How can one antibody surface satisfy exposed hydrophobic side chains, polar amides and charges of both signs? That was the problem posed by a mostly helical site on an HTH arsR-type domain-containing protein.

The target: MNDQIIRVTRALNHPIRIQILYYLNDNQKSSVNNLVKQFDVSQPAISRHLRILEEAKLVKSEQVKQERYYSLEDKHVIKILDVLRRHVNEDF

The starting antibody Fv: VH: QVQLQESGPGLVKPSETLSLTCTVSGFSVTSASIHWVRQAPGKGLEWLGVIWPDRDTLYNTPFTSRLTISVDTSKNQFSLKLSSVTAADTAVYYCARLEESAFAHWGQGTLVTVSS VL: EIVLTQSPDFQSVTPKEKVTITCRASQSVYFFLHWYQQKPDQSPKLLIKHYNILESGIPSRFSGSGSGTDFTLTINSLEAEDAATYYCQQSYGGPRTFGQGTKLEIK

The two are predicted to dock like this:
């Protein structure tokens, strides 16, 4: 449990990976090539981000014809991110 | 060290085609996208479009019929062509590169005046 | 198209005052909102990326806050060199868009 929580927090520690998660939430699924264009990040970098997210079980992939598509594993990560956004916008 | 430099004719006659180049260094034109942004005198920034390494493009809607963005890998250059220009196309034209989704690198800009 | 609306369009300010500029998006851009400074006859300069991350070399008097649709750029103690036009820009949508700009002048 502790190792899995740490893996999730490490996966969230990058703005592009958080952006990918919100994008997949809004668009259900997306290909690697579409994410490259959407975020203007190299294909090796996008693939590395997706591998990190997949290893943390935040996204899953499937092969559709000649392309690999990614989607959220579930929406729990979005709830976590929403709580974090609420927290950082509080007046301390 | 990423550097971008726009160049072009400075003056273009109405109804003709505006043609600009963006010469880059510090990265390969085959591995990164380039965006074009313009700014009319005294006005705000207007995004024109992007070309990606696979040479796909996306243009801002008002420009879809007049704008062409391209790349020449042998010269390490991006190009912009805007056809059928009018005085409304008078602007400073920038090429810019994203880093982590933000425009971290801009050229110095080149002024193009459309006048008879 | 994601429309960004800045407020105010123009502000005349006294040195050492706190300045607040707002940017409202027509739909959520989450945290993919960036701020730029542009001085006369210069290229835009990235100040803040991802709504609140200060770009390297930018003075700590600049800060950003907000999320989703409502964002704020704050200059804590204005200096004369901060007289410029400020733009917000979103990178969530495919077509990038800029706010209309906010011009700051020194009184």
């Amino acid at each position: 449990m502790n190792d899995q929580i740490i893996r999730v927090t490490r996966a969230l520690n990058h703005p592009i990976r958080i952006q990918i998660l919100y994008y997949l939430n809004d668009n259900q699924k997306s290909s690697v090539n579409n994410l490259v264009k959407q975020f203007d990040v190299s294909q090796p970098a996008i693939s590395r981000h997706l591998r990190i997210l997949e290893e943390a079980k935040l996204v899953k992939s499937e092969q559709v014809k000649q392309e690999r598509y990614y989607s959220l594993e579930d929406k729990h990560v979005i709830k976590i991110l929403d709580v974090l956004r609420r927290h950082v916008n509080e007046d301390f | 060290q990423v550097q971008l430099q726009e160049s072009g004719p400075g003056l273009v006659k109405p109804s003709e085609t505006l043609s600009l180049t963006c010469t880059v260094s510090g990265f390969s034109v085959t591995s990164a996208s380039i965006h074009w942004v313009r700014q009319a005198p005294g006005k705000g920034l207007e995004w024109l479009g992007v070309i990606w390494p696979d040479r796909d493009t996306l243009y801002n809607t008002p420009f879809t019929s007049r704008l062409t963005i391209s790349v020449d890998t042998s010269k390490n250059q991006f190009s912009l062509k805007l056809s059928s220009v009018t005085a409304a196309d008078t602007a400073v034209y920038y090429c810019a590169r994203l880093e982590e989704s933000a425009f971290a690198h801009w050229g110095q800009g080149t002024l193009v005046t459309v006048s008879s | 198209e994601i429309v960004l609306t800045q407020s105010p369009d123009f502000q005349s300010v006294t040195p050492k005052e706190k300045v607040t500029i707002t940017c409202r998006a027509s739909q959520s851009v989450y945290f993919f909102l960036h701020w730029y400074q542009q001085k006369p006859d210069q290229s835009p300069k990235l100040l803040i990326k991802h709504y609140n991350i200060l770009e390297s070399g930018i003075p700590s008097r600049f800060s950003g806050s907000g999320s989703g649709t409502d964002f704020t750029l704050t200059i804590n103690s204005l200096e004369a060199e901060d007289a410029a036009t400020y733009y917000c820009q979103q990178s969530y949508g495919g077509p990038r868009t800029f706010g209309q700009g906010t011009k700051l002048e020194i009184k």

Every structure here was computed, and every verdict on binding came from those models, with nothing measured. Numbering runs sequentially along each chain. Antibody residues are marked heavy or light, and the rest belong to the target. Each design was built on, and compared with, the best so far, called the template.

## Design 1

Heavy Ser33Asn/light Phe31Val replaced a serine hydrogen-bonded to Asp40 and a ring resting on Pro15 and Ile18. The variant was predicted to bind less tightly than the starting template. No reliable pose emerged, so contacts could not explain why.

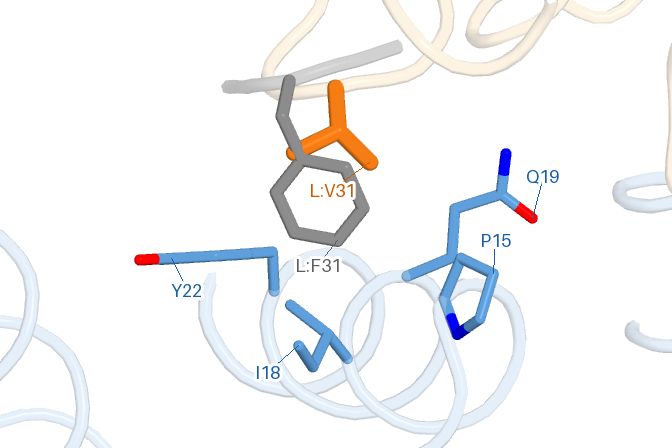
Light Phe31Val, old side chain gray and new orange, with the target's Pro15, Ile18, Gln19 and Tyr22 in blue. Only one of the repeated predictions is pictured each time, with dashes for its possible hydrogen bonds; a bond that most other predictions lack is treated as absent in the text.

## Design 2

Heavy Leu98Met/light Gly94Leu changed both CDR3 loops, where the leucine lay against Asp40 and the glycine grazed Gln38. This was a stronger predicted binder and became the template. Both new residues kept those contacts, and heavy Ser101 gained a hydrogen bond to the Phe39 backbone. The loops may have settled better, though neither substitution could be credited alone.

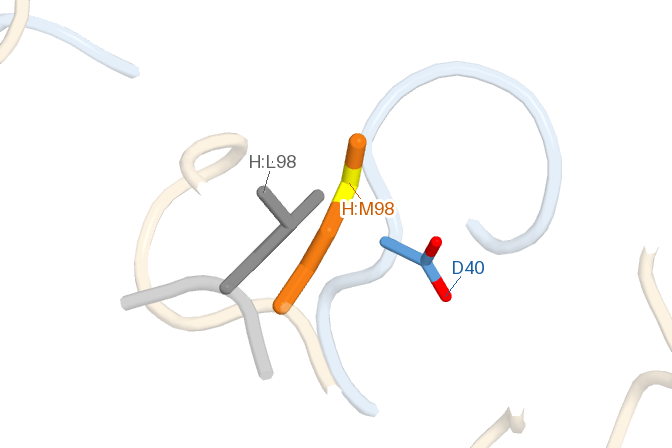
Heavy Leu98Met beside the target's Asp40.

## Design 3

Heavy Thr30Ser/light Gly93Ser altered a threonine with no lasting target contact and a glycine at the edge of Gln38. The pair was expected to leave binding about as it was, and the template stayed. Neither serine added a contact, and light Tyr92 lost its backbone hydrogen bond to Gln38, apparently at little cost.

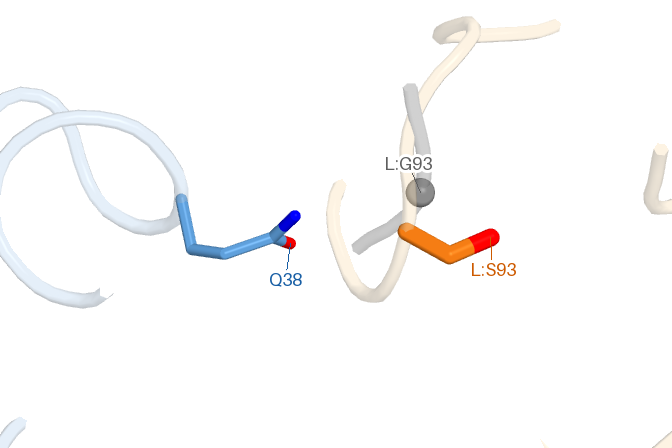
Light Gly93Ser beside the target's Gln38.

## Design 4

Heavy Ser33Tyr/light Tyr92His replaced the serine bonded to Asp40 and a tyrosine that leaned on Tyr23 and hydrogen-bonded to Asp26 and, through its backbone, Gln38. The model had this variant binding less tightly than the template. Heavy Tyr33 covered Asp40 and Val41 and bonded to nearby backbone, while light His92 kept the hydrogen bonds but traded Tyr23 for Tyr22. Despite gains elsewhere, losing the bonds from heavy Ser33 to Asp40 and heavy Ser101 to Phe39 may have mattered more.

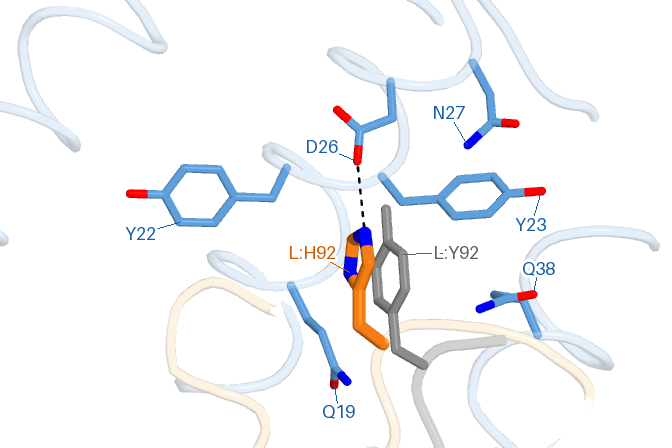
Light Tyr92His with the target's Tyr22, Tyr23, Asp26 and Gln38.

## Design 5

Light Phe31Leu/Ser91Asn exchanged a ring lying on Ile18 and a serine skimming Gln19 and Gln38. The variant was a stronger binder in the model and was carried forward. Light Leu31 fitted against Pro15, Ile18 and Gln19, while light Asn91 only brushed Gln38, Phe39 and Asp40. Leucine perhaps followed the helix more closely, but its effect was not isolated.

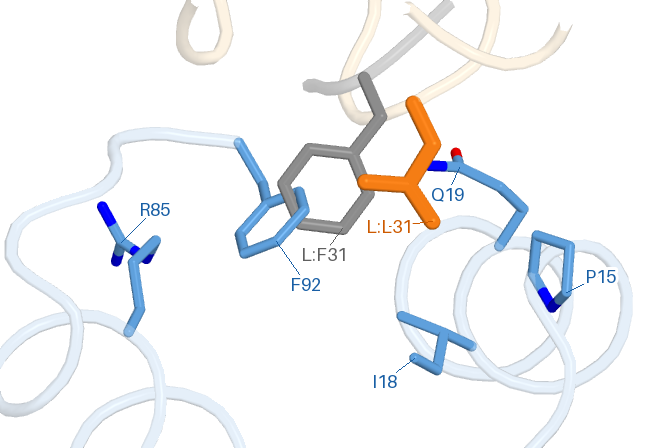
Light Phe31Leu with the target's Pro15, Ile18 and Gln19.

## Design 6

Heavy Ser101Tyr/light Val29Thr replaced the serine bonded to the Phe39 backbone and a valine just reaching Gln19. The pair was expected to weaken binding. Heavy Tyr101 lay on Ile16 without that bond, and light Thr29 remained peripheral. Packing was probably a poor exchange for a well-placed hydroxyl.

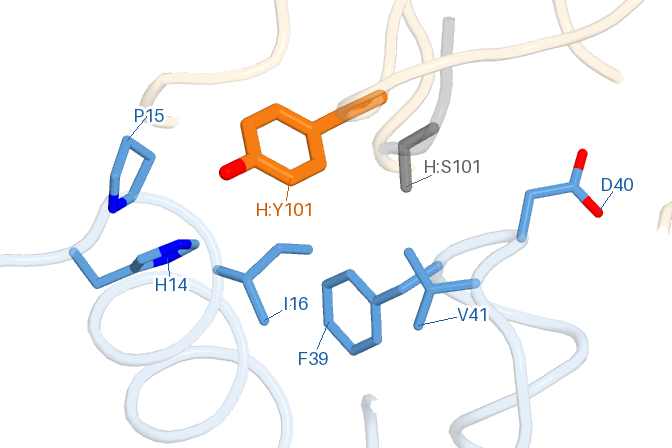
Heavy Ser101Tyr with the target's Ile16 and Phe39.

## Design 7

Heavy Asp54Phe/light Gly93Leu removed an aspartate that salt-bridged Lys37 and hydrogen-bonded to the target's Asn33, along with the glycine near Gln38. Binding was predicted to be less tight than the template's. Heavy Phe54 found no steady partner and light Leu93 hardly reached Gln38, so the lost polar contacts were the likely cost.

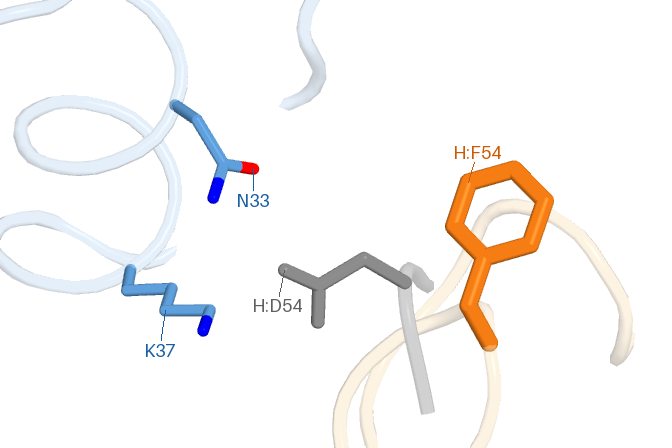
Heavy Asp54Phe with the target's Asn33 and Lys37.

## Design 8

Light Phe32Tyr added a hydroxyl to a CDR-L1 ring set against Ile16, Gln19 and Phe39. The result was a weaker predicted binder. The tyrosine stayed on Gln19 and bonded to its backbone but left Ile16 and Phe39, while light Leu31 and light Tyr92 each lost some packing. Perhaps there was no room for a larger side chain.

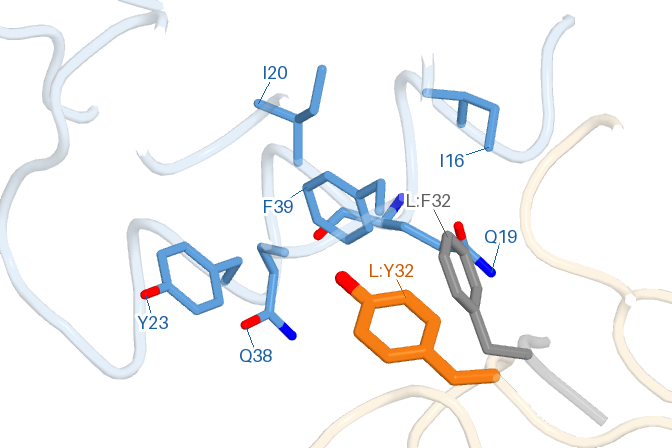
Light Phe32Tyr with the target's Ile16, Gln19 and Phe39.

## Design 9

Heavy Trp52Asn took away the CDR-H2 indole lying along Lys37. This was expected to weaken binding greatly. The asparagine made only glancing contacts, the pose shifted, and both the heavy Asp54 salt bridge and the heavy Ser101 bond to Phe39 disappeared. The ring had probably helped hold this region in register.

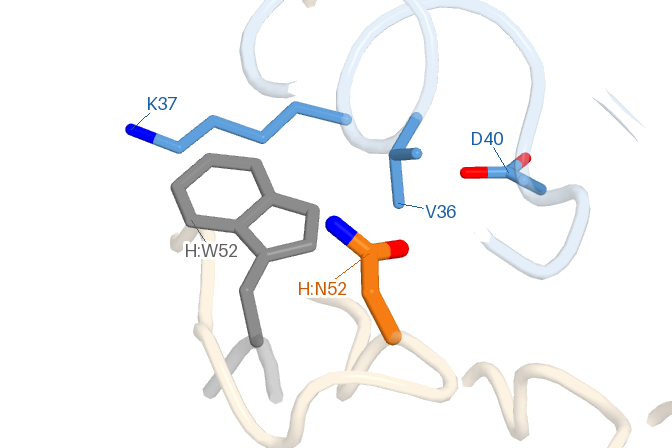
Heavy Trp52Asn with the target's Val36, Lys37 and Asp40.

## Design 10

Light Ile53Met changed a CDR-L2 residue that scarcely met Pro15. The variant was predicted to bind about as well as the template, which was retained. Methionine did settle onto Pro15, suggesting that extra contact at this edge was worth little.

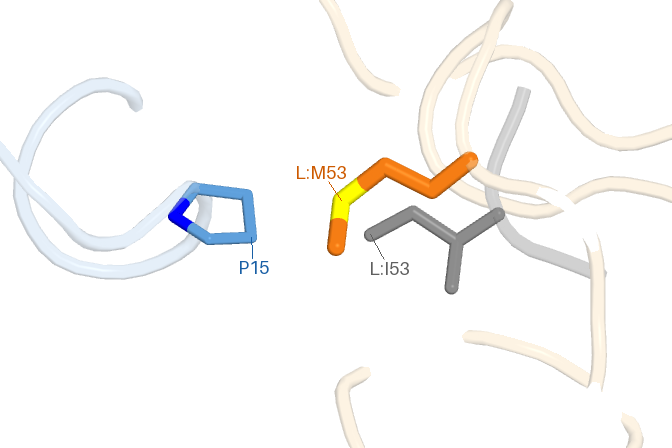
Light Ile53Met beside the target's Pro15.

## Design 11

Light Arg96Asn replaced an arginine that salt-bridged Asp40 and hydrogen-bonded to the backbone of Lys37 and Gln38. It was computed to be a weaker binder. The asparagine made no lasting contact, presumably lacking both the reach and the charge to serve those oxygens.

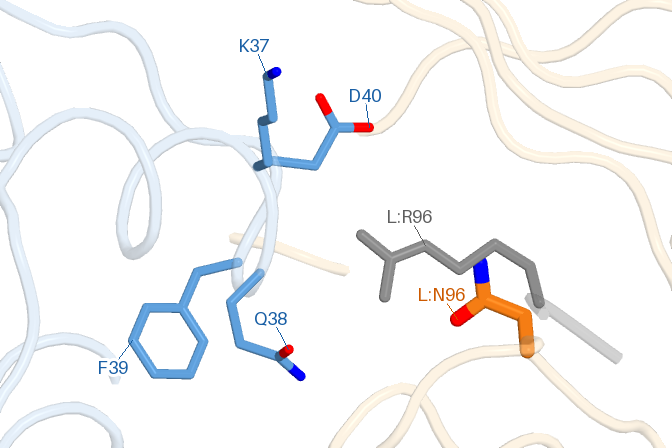
Light Arg96Asn with the target's Lys37, Gln38, Phe39 and Asp40.

## Design 12

Light Phe32Ala cut the ring on Ile16, Gln19 and Phe39 back to a methyl group. The substitution was expected to improve binding greatly, and it entered the template. Alanine only grazed Gln19, but the backbone of light Leu31 now hydrogen-bonded to that residue. For all its contacts, the ring may have kept the loop from seating, which would also fit the tyrosine result.

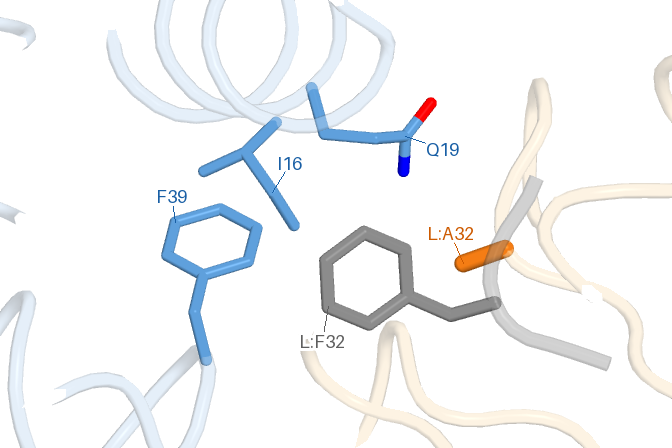
Light Phe32Ala with the target's Ile16, Gln19 and Phe39.

## Design 13

Heavy Trp52His/light Ile53Phe changed the ring on Lys37 and the isoleucine near Pro15. Predicted binding about matched the template's, and the pair was not kept. Heavy His52 still lay on Lys37 and light Phe53 covered Pro15, while neighboring hydrogen bonds were lost or gained. A smaller ring could apparently do what asparagine could not.

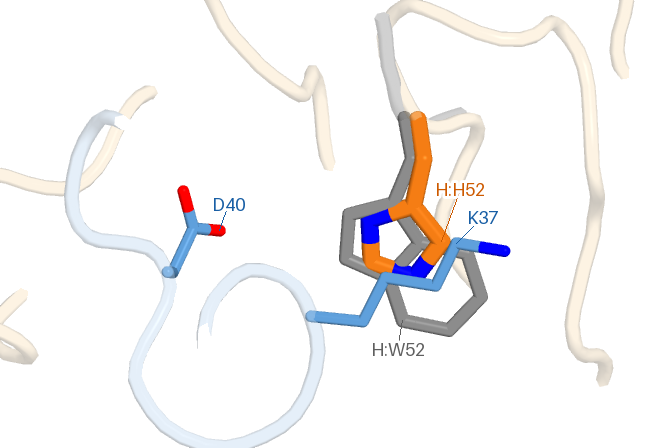
Heavy Trp52His with the target's Lys37 and Asp40.

## Design 14

Heavy Ser101Val/light Ile53Glu replaced the serine bonded to the Phe39 backbone and the isoleucine skirting Pro15. This was a far weaker predicted binder. Heavy Val101 pressed on Ile16 and Phe39 without the bond, light Glu53 stayed marginal, and light Arg96 lost its salt bridge. Losing the serine again looked costly, although the new charge may have contributed.

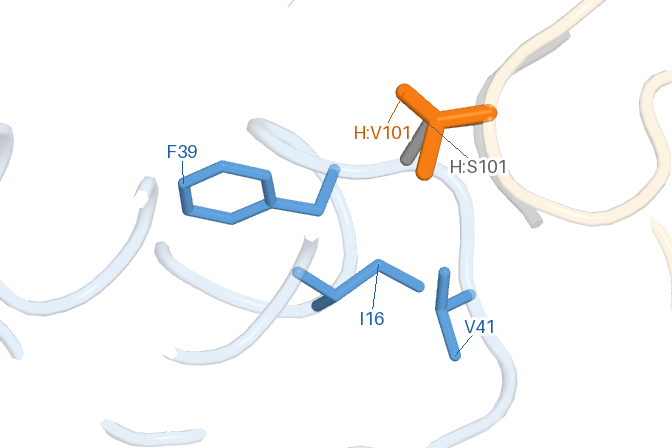
Heavy Ser101Val with the target's Ile16, Phe39 and Val41.

## Design 15

Light Tyr30Ile/Tyr92Val removed tyrosines that lay on Tyr22 and Tyr23 respectively, each hydrogen-bonded to Asp26. The pair was expected to weaken binding sharply. Light Ile30 still met Tyr22 and light Val92 kept the backbone bond to Gln38, but neither engaged Asp26 or Tyr23. Depriving that carboxylate of its donors was a likely cause.

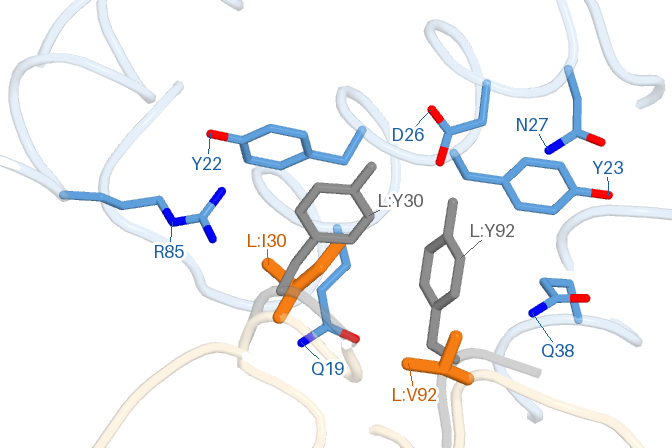
Light Tyr30Ile/Tyr92Val with the target's Tyr22, Tyr23, Asp26 and Gln38.

## Design 16

Light Leu31Phe/Tyr92His altered the leucine on Ile18 and Gln19 and the tyrosine on Tyr23 and Asp26. The variant was modelled as binding less tightly than the template. Light Phe31 packed similarly but lost the backbone bond to Gln19, and light His92 kept only its backbone bond to Gln38. Either change could have been responsible.

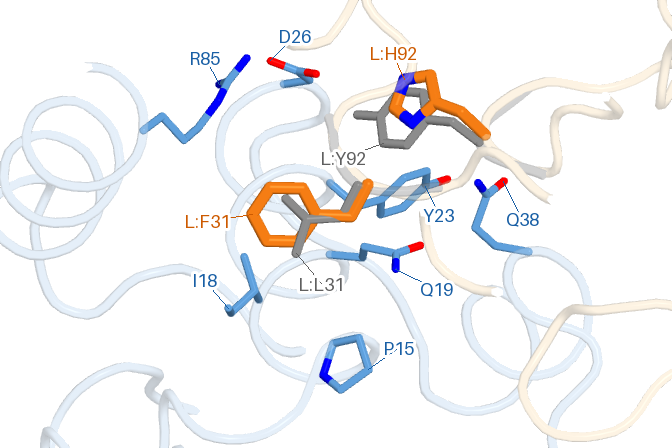
Light Leu31Phe/Tyr92His with the target's Ile18, Gln19, Tyr23 and Asp26.

## Design 17

Light Leu31Arg/Tyr92Phe again replaced the leucine on Ile18 and Gln19 and the tyrosine on Tyr23 and Asp26. It was a far weaker binder by prediction. Light Arg31 reached the target's Phe92 but gave up the backbone bond to Gln19, while light Phe92 lost Tyr23 and Asp26. Both the missing hydroxyl and a charge beside Ile18 may have hurt.

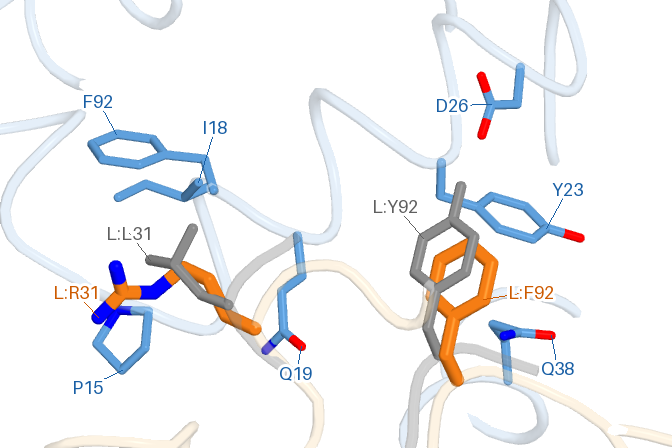
Light Leu31Arg/Tyr92Phe with the target's Ile18, Gln19, Tyr23, Asp26 and Phe92.

## What the target wanted

Design 12 was the best overall, predicted to bind far better than the start. It carried heavy Leu98Met and light Phe31Leu/Phe32Ala/Ser91Asn/Gly94Leu.

Its sequence: VH: QVQLQESGPGLVKPSETLSLTCTVSGFSVTSASIHWVRQAPGKGLEWLGVIWPDRDTLYNTPFTSRLTISVDTSKNQFSLKLSSVTAADTAVYYCARMEESAFAHWGQGTLVTVSS VL: EIVLTQSPDFQSVTPKEKVTITCRASQSVYLALHWYQQKPDQSPKLLIKHYNILESGIPSRFSGSGSGTDFTLTINSLEAEDAATYYCQQNYGLPRTFGQGTKLEIK

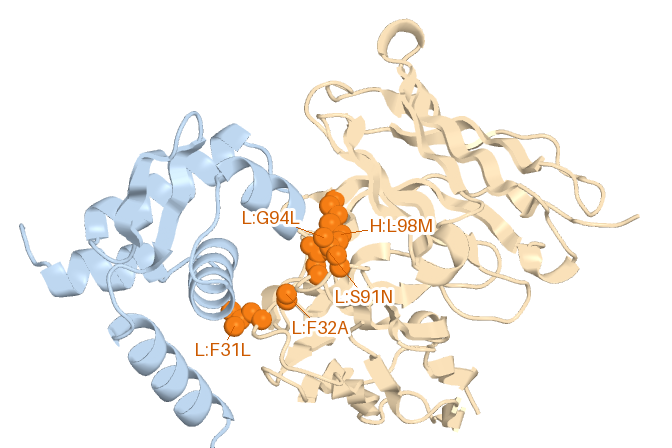
The whole complex, target pale blue and binder pale orange, with side chains that differ from the start as orange spheres.

The predictions favored giving the target's charges suitable partners. Asp26 took hydroxyls from light Tyr30 and light Tyr92. Lys37 took a ring at heavy 52 and carboxylates from heavy Asp54 and heavy Asp56. Asp40 was surrounded by light Arg96 and by heavy Ser33, His35 and Met98, while the small heavy Ser101 reached the adjacent backbone.

Against the helix bearing Ile18 and Gln19, the models preferred modest size: leucine at light 31 and, most clearly, alanine at light 32. They disfavored rings at light 32 and designs that traded polar anchors for bulk, and extra packing from light 53 brought no evident gain. Many of these preferences rested on paired substitutions, but together they suggested that well-seated polar groups mattered more than added contact.